The target was an Apple domain-containing protein from Botryosphaeriales, possibly just one domain of it.

Target sequence: MRASTITSLFAAASATLASPITPRAGGPSYKPITPPCTIAYPLGASPTNATAAYAPSASLTAAHKIYSWDRPLSDESYLNSTTLWSNCIEQCNGLDRCVSAFLAYNVPGESHYGGPAGNPSIGCRMYDVVVGEADFVRVANGTYERAVAGVIGGEGCVN

Starting minibinder: MKLSKKELKKAKKEAYKALDEFIKENPDLKSQARQELQYFLYYFKSDKESAEDFLEEEPFFQSEDGKELKEKFEKIVEKFYN

Every structure and outcome here was computed, and no affinity was measured.

The first candidate put phenylalanine in place of Lys30, which hydrogen-bonded from the binder's second helix to the backbone of target Ala62. Introducing it brought a large decline in predicted binding, and the starting sequence remained the working design. No reliable pose emerged. A phenyl ring cannot donate that hydrogen bond, which may explain the loss.

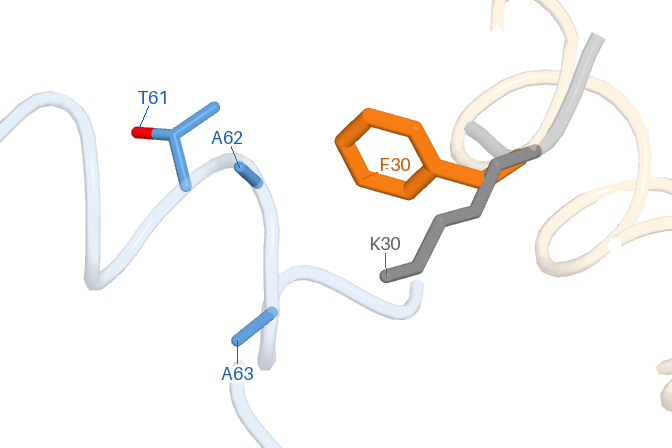
Phenylalanine in place of Lys30 near target Thr61, Ala62 and Ala63, with the old side chain gray, the new one orange and the target's residues blue. These views use one predicted model apiece and draw its polar contacts as dashes; the discussion ignores those that don't recur across predictions.

Next came methionine in place of Tyr16, a first-helix residue that hydrogen-bonded to target Asp96 and lay against Asp96 and Arg97. After this change, the modelled binder held on far more loosely than the working design. It could not be placed with confidence, perhaps because methionine offers this charged pair neither a hydroxyl nor a flat ring.

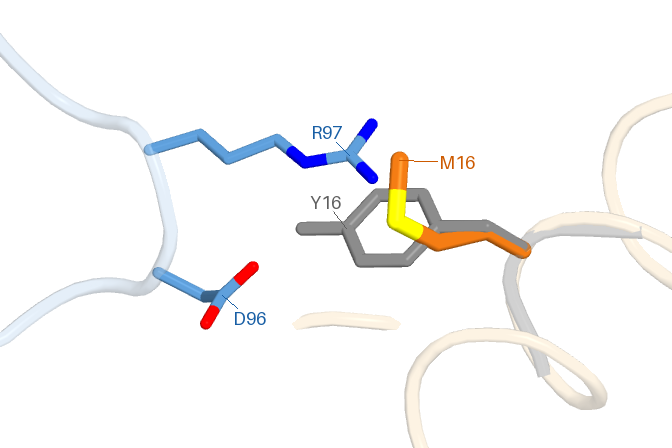
Methionine in place of Tyr16, laid onto the earlier pose, with target Asp96 and Arg97.

One candidate combined tyrosine in place of Phe54, which grazed target Arg24 from the third helix, with threonine in place of Glu58, a loop residue without a steady contact. The calculations indicated that the pair disfavored complex formation, and it was dropped. Neither position gained a contact, while binder Gln32 and Ser63 picked up hydrogen bonds to target Tyr113, so the contacts did not explain the decline.

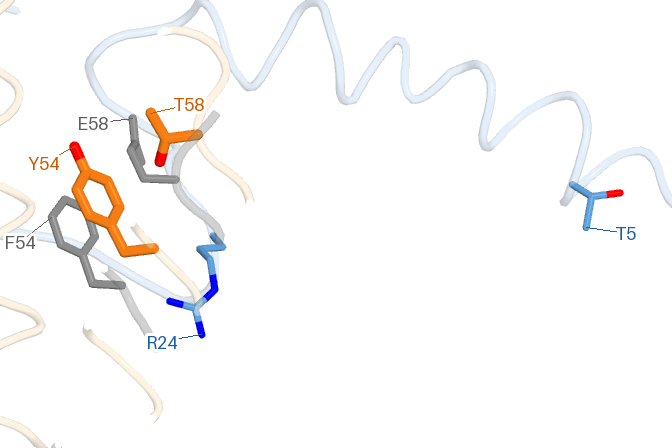
Tyrosine in place of Phe54 and threonine in place of Glu58, with target Thr5 and Arg24.

Aspartate was then tried in place of Gln32, which rested on target Tyr113 from the second helix. The result was a large improvement in predicted binding, and this became the working design. Asp32 packed against target His112 and Tyr113, hydrogen-bonding to the histidine and to the tyrosine's backbone, and binder Glu36 also gained a hydrogen bond to Tyr113. The short carboxylate probably sat at the right distance to accept bonds from this loop.

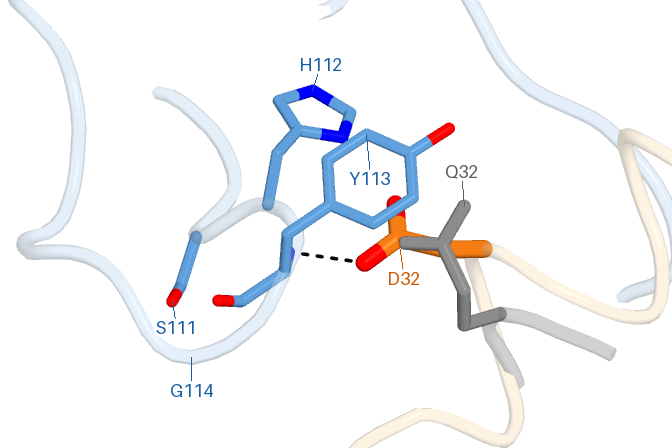
Aspartate in place of Gln32, with target Ser111, His112, Tyr113 and Gly114.

Two second-helix changes followed together: tryptophan in place of Gln35, which touched target Tyr67 and bonded to the Ser68 backbone, and histidine in place of Leu41, which leaned on target Asp96. The modelled grip was much looser than the working design's, with no dependable pose. Tryptophan may have been too bulky against the target's strand, though the histidine could also have been responsible.

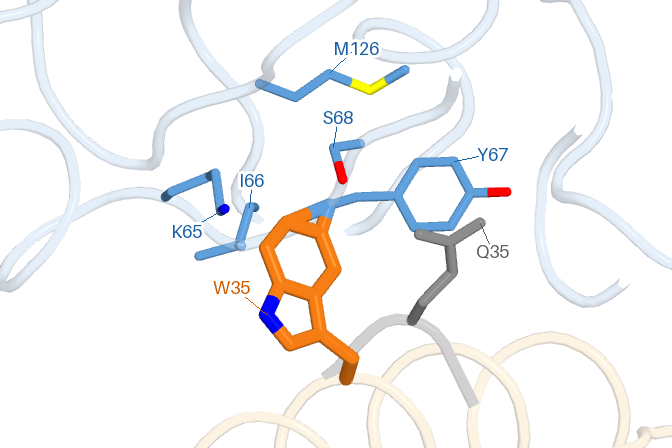
Tryptophan in place of Gln35, with target Lys65, Ile66, Tyr67, Ser68 and Met126.

Another candidate carried only tyrosine in place of Gln35, the same neighbor of target Tyr67 and Ser68. By calculation, it strongly disfavored the complex and was set aside. The ring touched target Tyr67 and His112 and hydrogen-bonded to Ser68 and Glu110, but the pose shifted, separating binder Asp32 from His112 and binder Ser31 from target Lys65. Making room for the ring apparently cost more than its contacts returned.

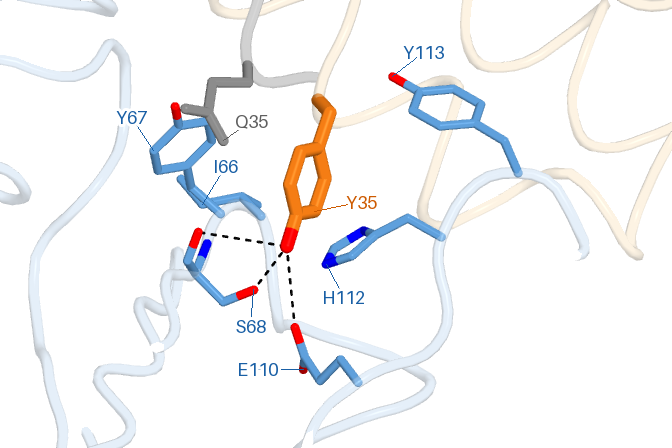
Tyrosine in place of Gln35, with target Ile66, Tyr67, Ser68, Glu110, His112 and Tyr113.

Glutamate went in place of Tyr39, a second-helix residue that covered target Gly27, Pro28 and Tyr67 and hydrogen-bonded to Tyr67. This gave an improvement in predicted binding and was carried into the working design. Glu39 kept the Pro28 and Tyr67 contacts, hydrogen bond included. Binder Gln38 now reached target Ile66, while both position 39 and binder Tyr42 left Gly27. The ring seemed unnecessary, and a slimmer acceptor may have let the helix seat better.

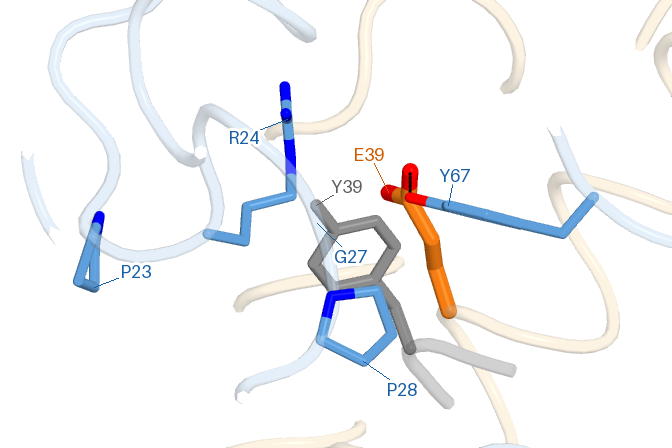
Glutamate in place of Tyr39, with target Pro23, Arg24, Gly27, Pro28 and Tyr67.

With glutamate in place of Ser31, which hydrogen-bonded to target Lys65 from the second helix, the binder was expected to hold on about as tightly as the working design. The change was not kept. Glu31 lay against the lysine and formed a salt bridge, but that probably just exchanged one polar contact for another of similar worth.

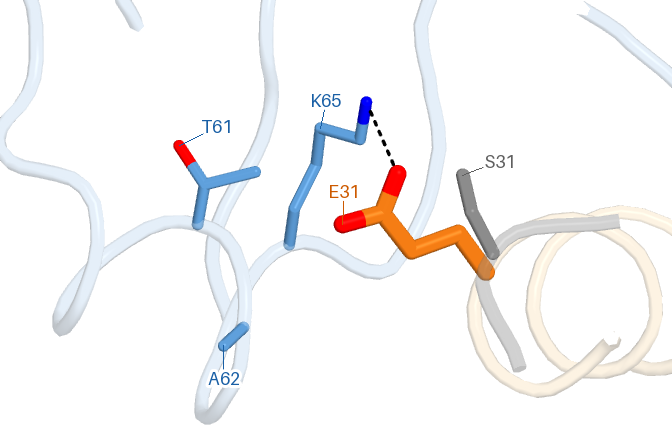
Glutamate in place of Ser31, with target Thr61, Ala62 and Lys65.

The following candidate had serine in place of Tyr16, the partner of target Asp96 and Arg97, and asparagine in place of Asp32, which gripped target His112 and Tyr113. The calculations indicated that the pair strongly disfavored complex formation, and it was discarded. No trustworthy pose was found. Losing the ring at one site and the charge at the other could each have mattered, and their effects could not be separated.

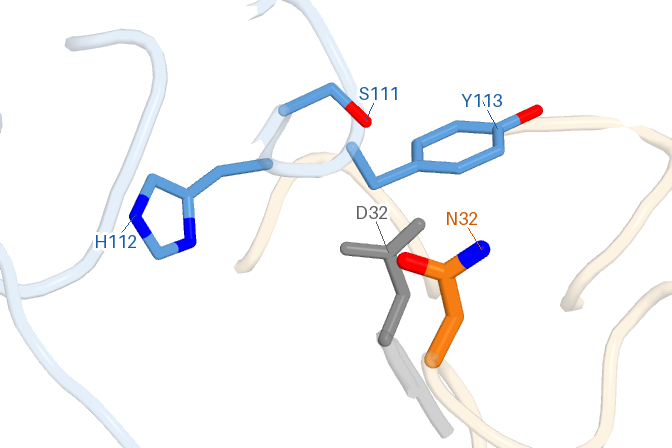
Asparagine in place of Asp32, with target Ser111, His112 and Tyr113.

Aspartate was put in place of Glu58, which by now lay against target Arg24 in a salt bridge. There was no real shift in predicted binding, and the working design stood. The shorter side chain made no steady contact, and binder Phe54 also came off Arg24, suggesting that this arginine contributed little.

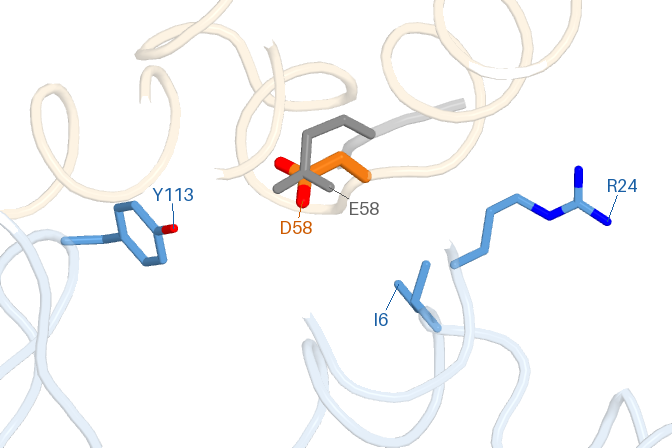
Aspartate in place of Glu58, with target Ile6, Arg24 and Tyr113.

Tyrosine in place of Gln35 was then tried in the Glu39 background, where the glutamine touched target Tyr67 and bonded to both the backbone and side chain of Ser68. The modelled binder held on more loosely than the working design, so glutamine stayed. Tyr35 kept only the Tyr67 contact. Elsewhere, despite some new contacts, binder Leu29 left target Tyr113 and binder Tyr42 lost its bond to target Ser29. Again an aromatic ring seemed to fit less well than a flexible amide.

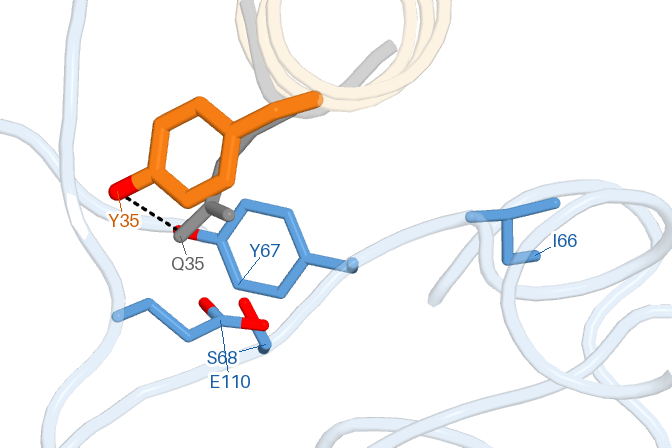
Tyrosine in place of Gln35, with target Ile66, Tyr67, Ser68 and Glu110.

Phenylalanine in place of Tyr42 altered a second-helix residue that lay on target Pro28 and Ser29 and hydrogen-bonded to the serine. It was computed to be neutral toward complex formation and was not adopted. The ring kept both packing contacts without the hydrogen bond, so the hydroxyl appeared dispensable.

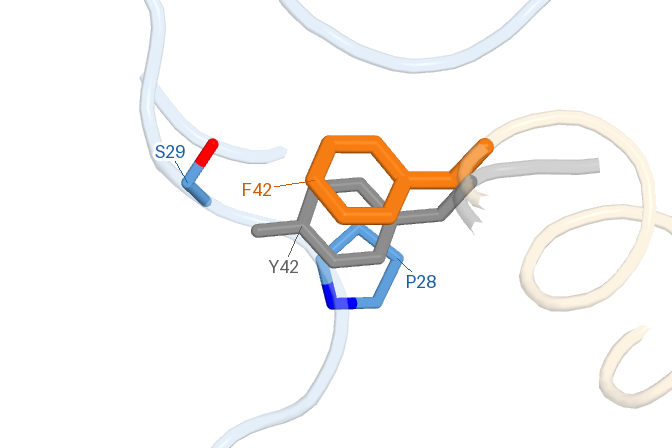
Phenylalanine in place of Tyr42, with target Pro28 and Ser29.

Asparagine went in place of binder Asp65, in the fourth helix, which had initially bonded to target Tyr113 but no longer made a steady contact. Predicted binding was essentially unmoved, and aspartate stayed. Asn65 only brushed Tyr113, as might be expected of a peripheral position, and new contacts from binder Glu39 and Glu58 to target Arg2 brought no evident net benefit.

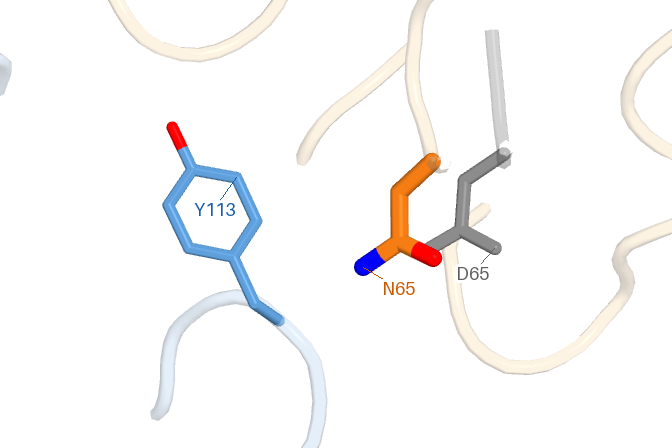
Asparagine in place of Asp65, with target Tyr113.

A further candidate paired aspartate in place of Glu36, which by then only skimmed target Tyr113 from the second helix, with arginine in place of Glu58, the salt-bridge partner of target Arg24. The binder was predicted to hold on more tightly, and both changes entered the working design. Asp36 and Arg58 each hydrogen-bonded to Tyr113, and binder Arg34 gained contact with target Ile66, while positions 54 and 58 left Arg24. Engaging the tyrosine probably outweighed that loss, though neither change could be credited alone.

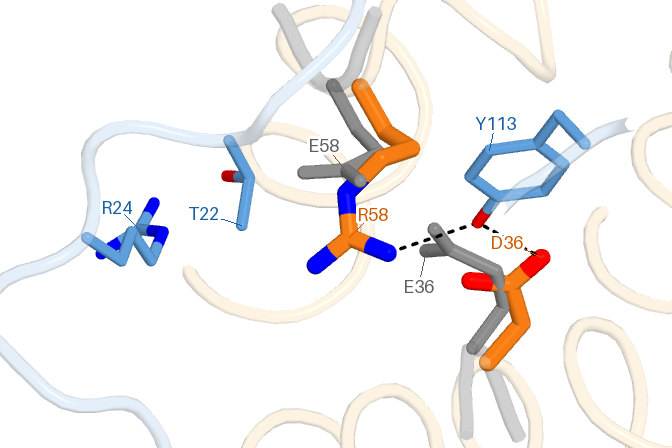
Aspartate in place of Glu36 and arginine in place of Glu58, with target Thr22, Arg24 and Tyr113.

Then came phenylalanine in place of Tyr16, still bonded to target Asp96, together with glutamate in place of Arg34, which touched target Ile66 and bonded from the second helix to the backbones of Ala62, Ala63 and Lys65. The calculations showed the pair strongly disfavoring the complex, and it was rejected. Phe16 kept its packing but lost the hydrogen bond. Glu34 formed a salt bridge with target Arg97 but gave up the backbone bonds, and the pose shifted. Both changes removed hydrogen-bond donors, so either or both may have been responsible.

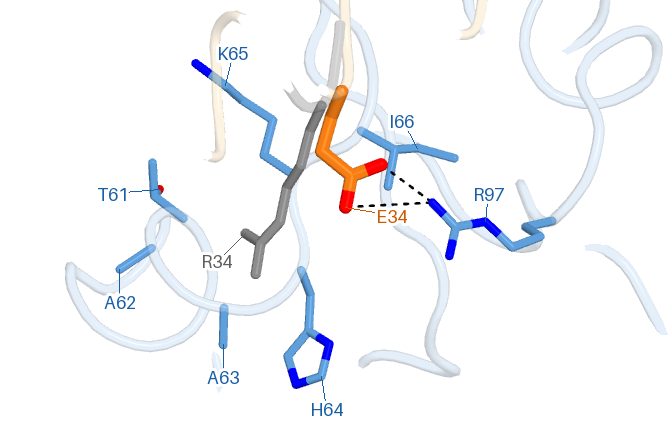
Glutamate in place of Arg34, with target Thr61 through Ile66 and Arg97.

Serine in place of Asp32, the partner of target His112 and Tyr113, was combined with serine in place of Phe54, which had no steady contact. Predicted binding declined, and the working design was retained. Ser32 touched Tyr113 without aspartate's hydrogen bonds, and Ser54 scarcely reached target Arg24. Binder Gln35 and Asp36 also lost their bonds to target Ser68 and Tyr113, respectively. The missing carboxylate was a plausible cause, although the change at position 54 may have contributed.

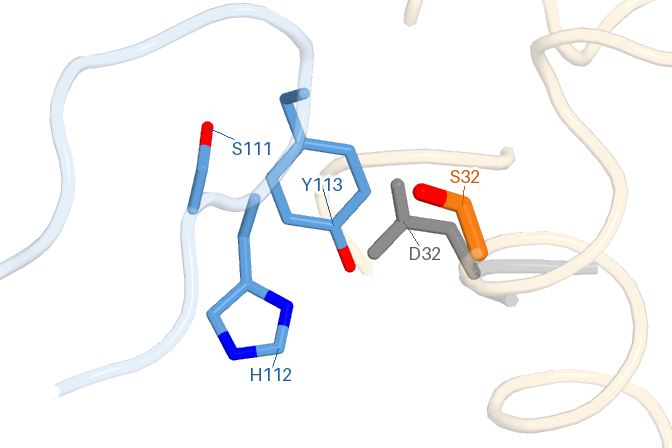
Serine in place of Asp32, with target Ser111, His112 and Tyr113.

Serine was also tried alone in place of Arg34, the donor to the backbones of target Ala62, Ala63 and Lys65. The modelled binder held on more loosely than the working design, so arginine stayed. Ser34 still touched target Ile66 but made none of those bonds. The pose shifted, binder Lys30 moved from target Ala62 to Ala63, and binder Tyr16 lost its bond to target Asp96. Arginine's reach and multiple donors, which serine and glutamate both lack, probably held the helix in position.

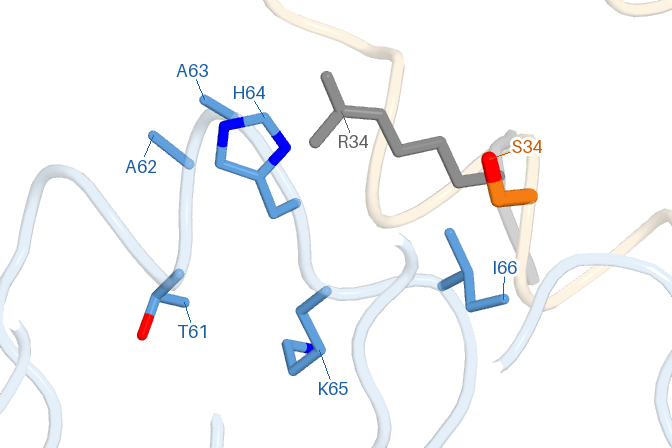
Serine in place of Arg34, with target Thr61 through Ile66.

The best design overall carried aspartate in place of Gln32 and of Glu36, glutamate in place of Tyr39 and arginine in place of Glu58. It was predicted to bind far better than the start, through a confidently modelled interface.

Final minibinder: MKLSKKELKKAKKEAYKALDEFIKENPDLKSDARQDLQEFLYYFKSDKESAEDFLEERPFFQSEDGKELKEKFEKIVEKFYN

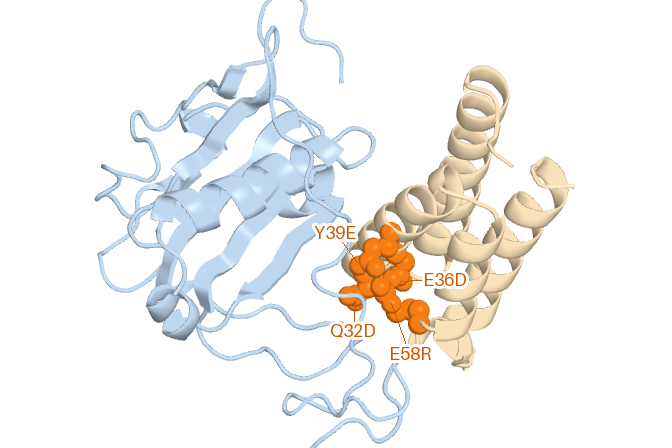
The whole final complex, with the target pale blue, the binder pale orange and the side chains that differ from the start as orange spheres.

For this target, the predictions favor a binder that lays its second helix along the Ile66 to Ser68 strand and anchors it with polar side chains. Long, positively charged donors, Lys30 and Arg34, suit the target backbone at Ala62, Ala63 and Lys65. The target's His112 and Tyr113 favor a short carboxylate at binder position 32, apparently supported by Asp36 and Arg58, which were tested only together. Against target Tyr67, the models prefer glutamine at 35 and glutamate at 39, and they favor keeping Tyr16 beside target Asp96 and Arg97.

Binder position 31 tolerates serine or glutamate, 42 tyrosine or phenylalanine, and 65 aspartate or asparagine, while a salt bridge to target Arg24 seems optional. The predictions argue against aromatic bulk at 30 or 35, and against stripping the hydrogen-bonding groups from 16, 32 or 34.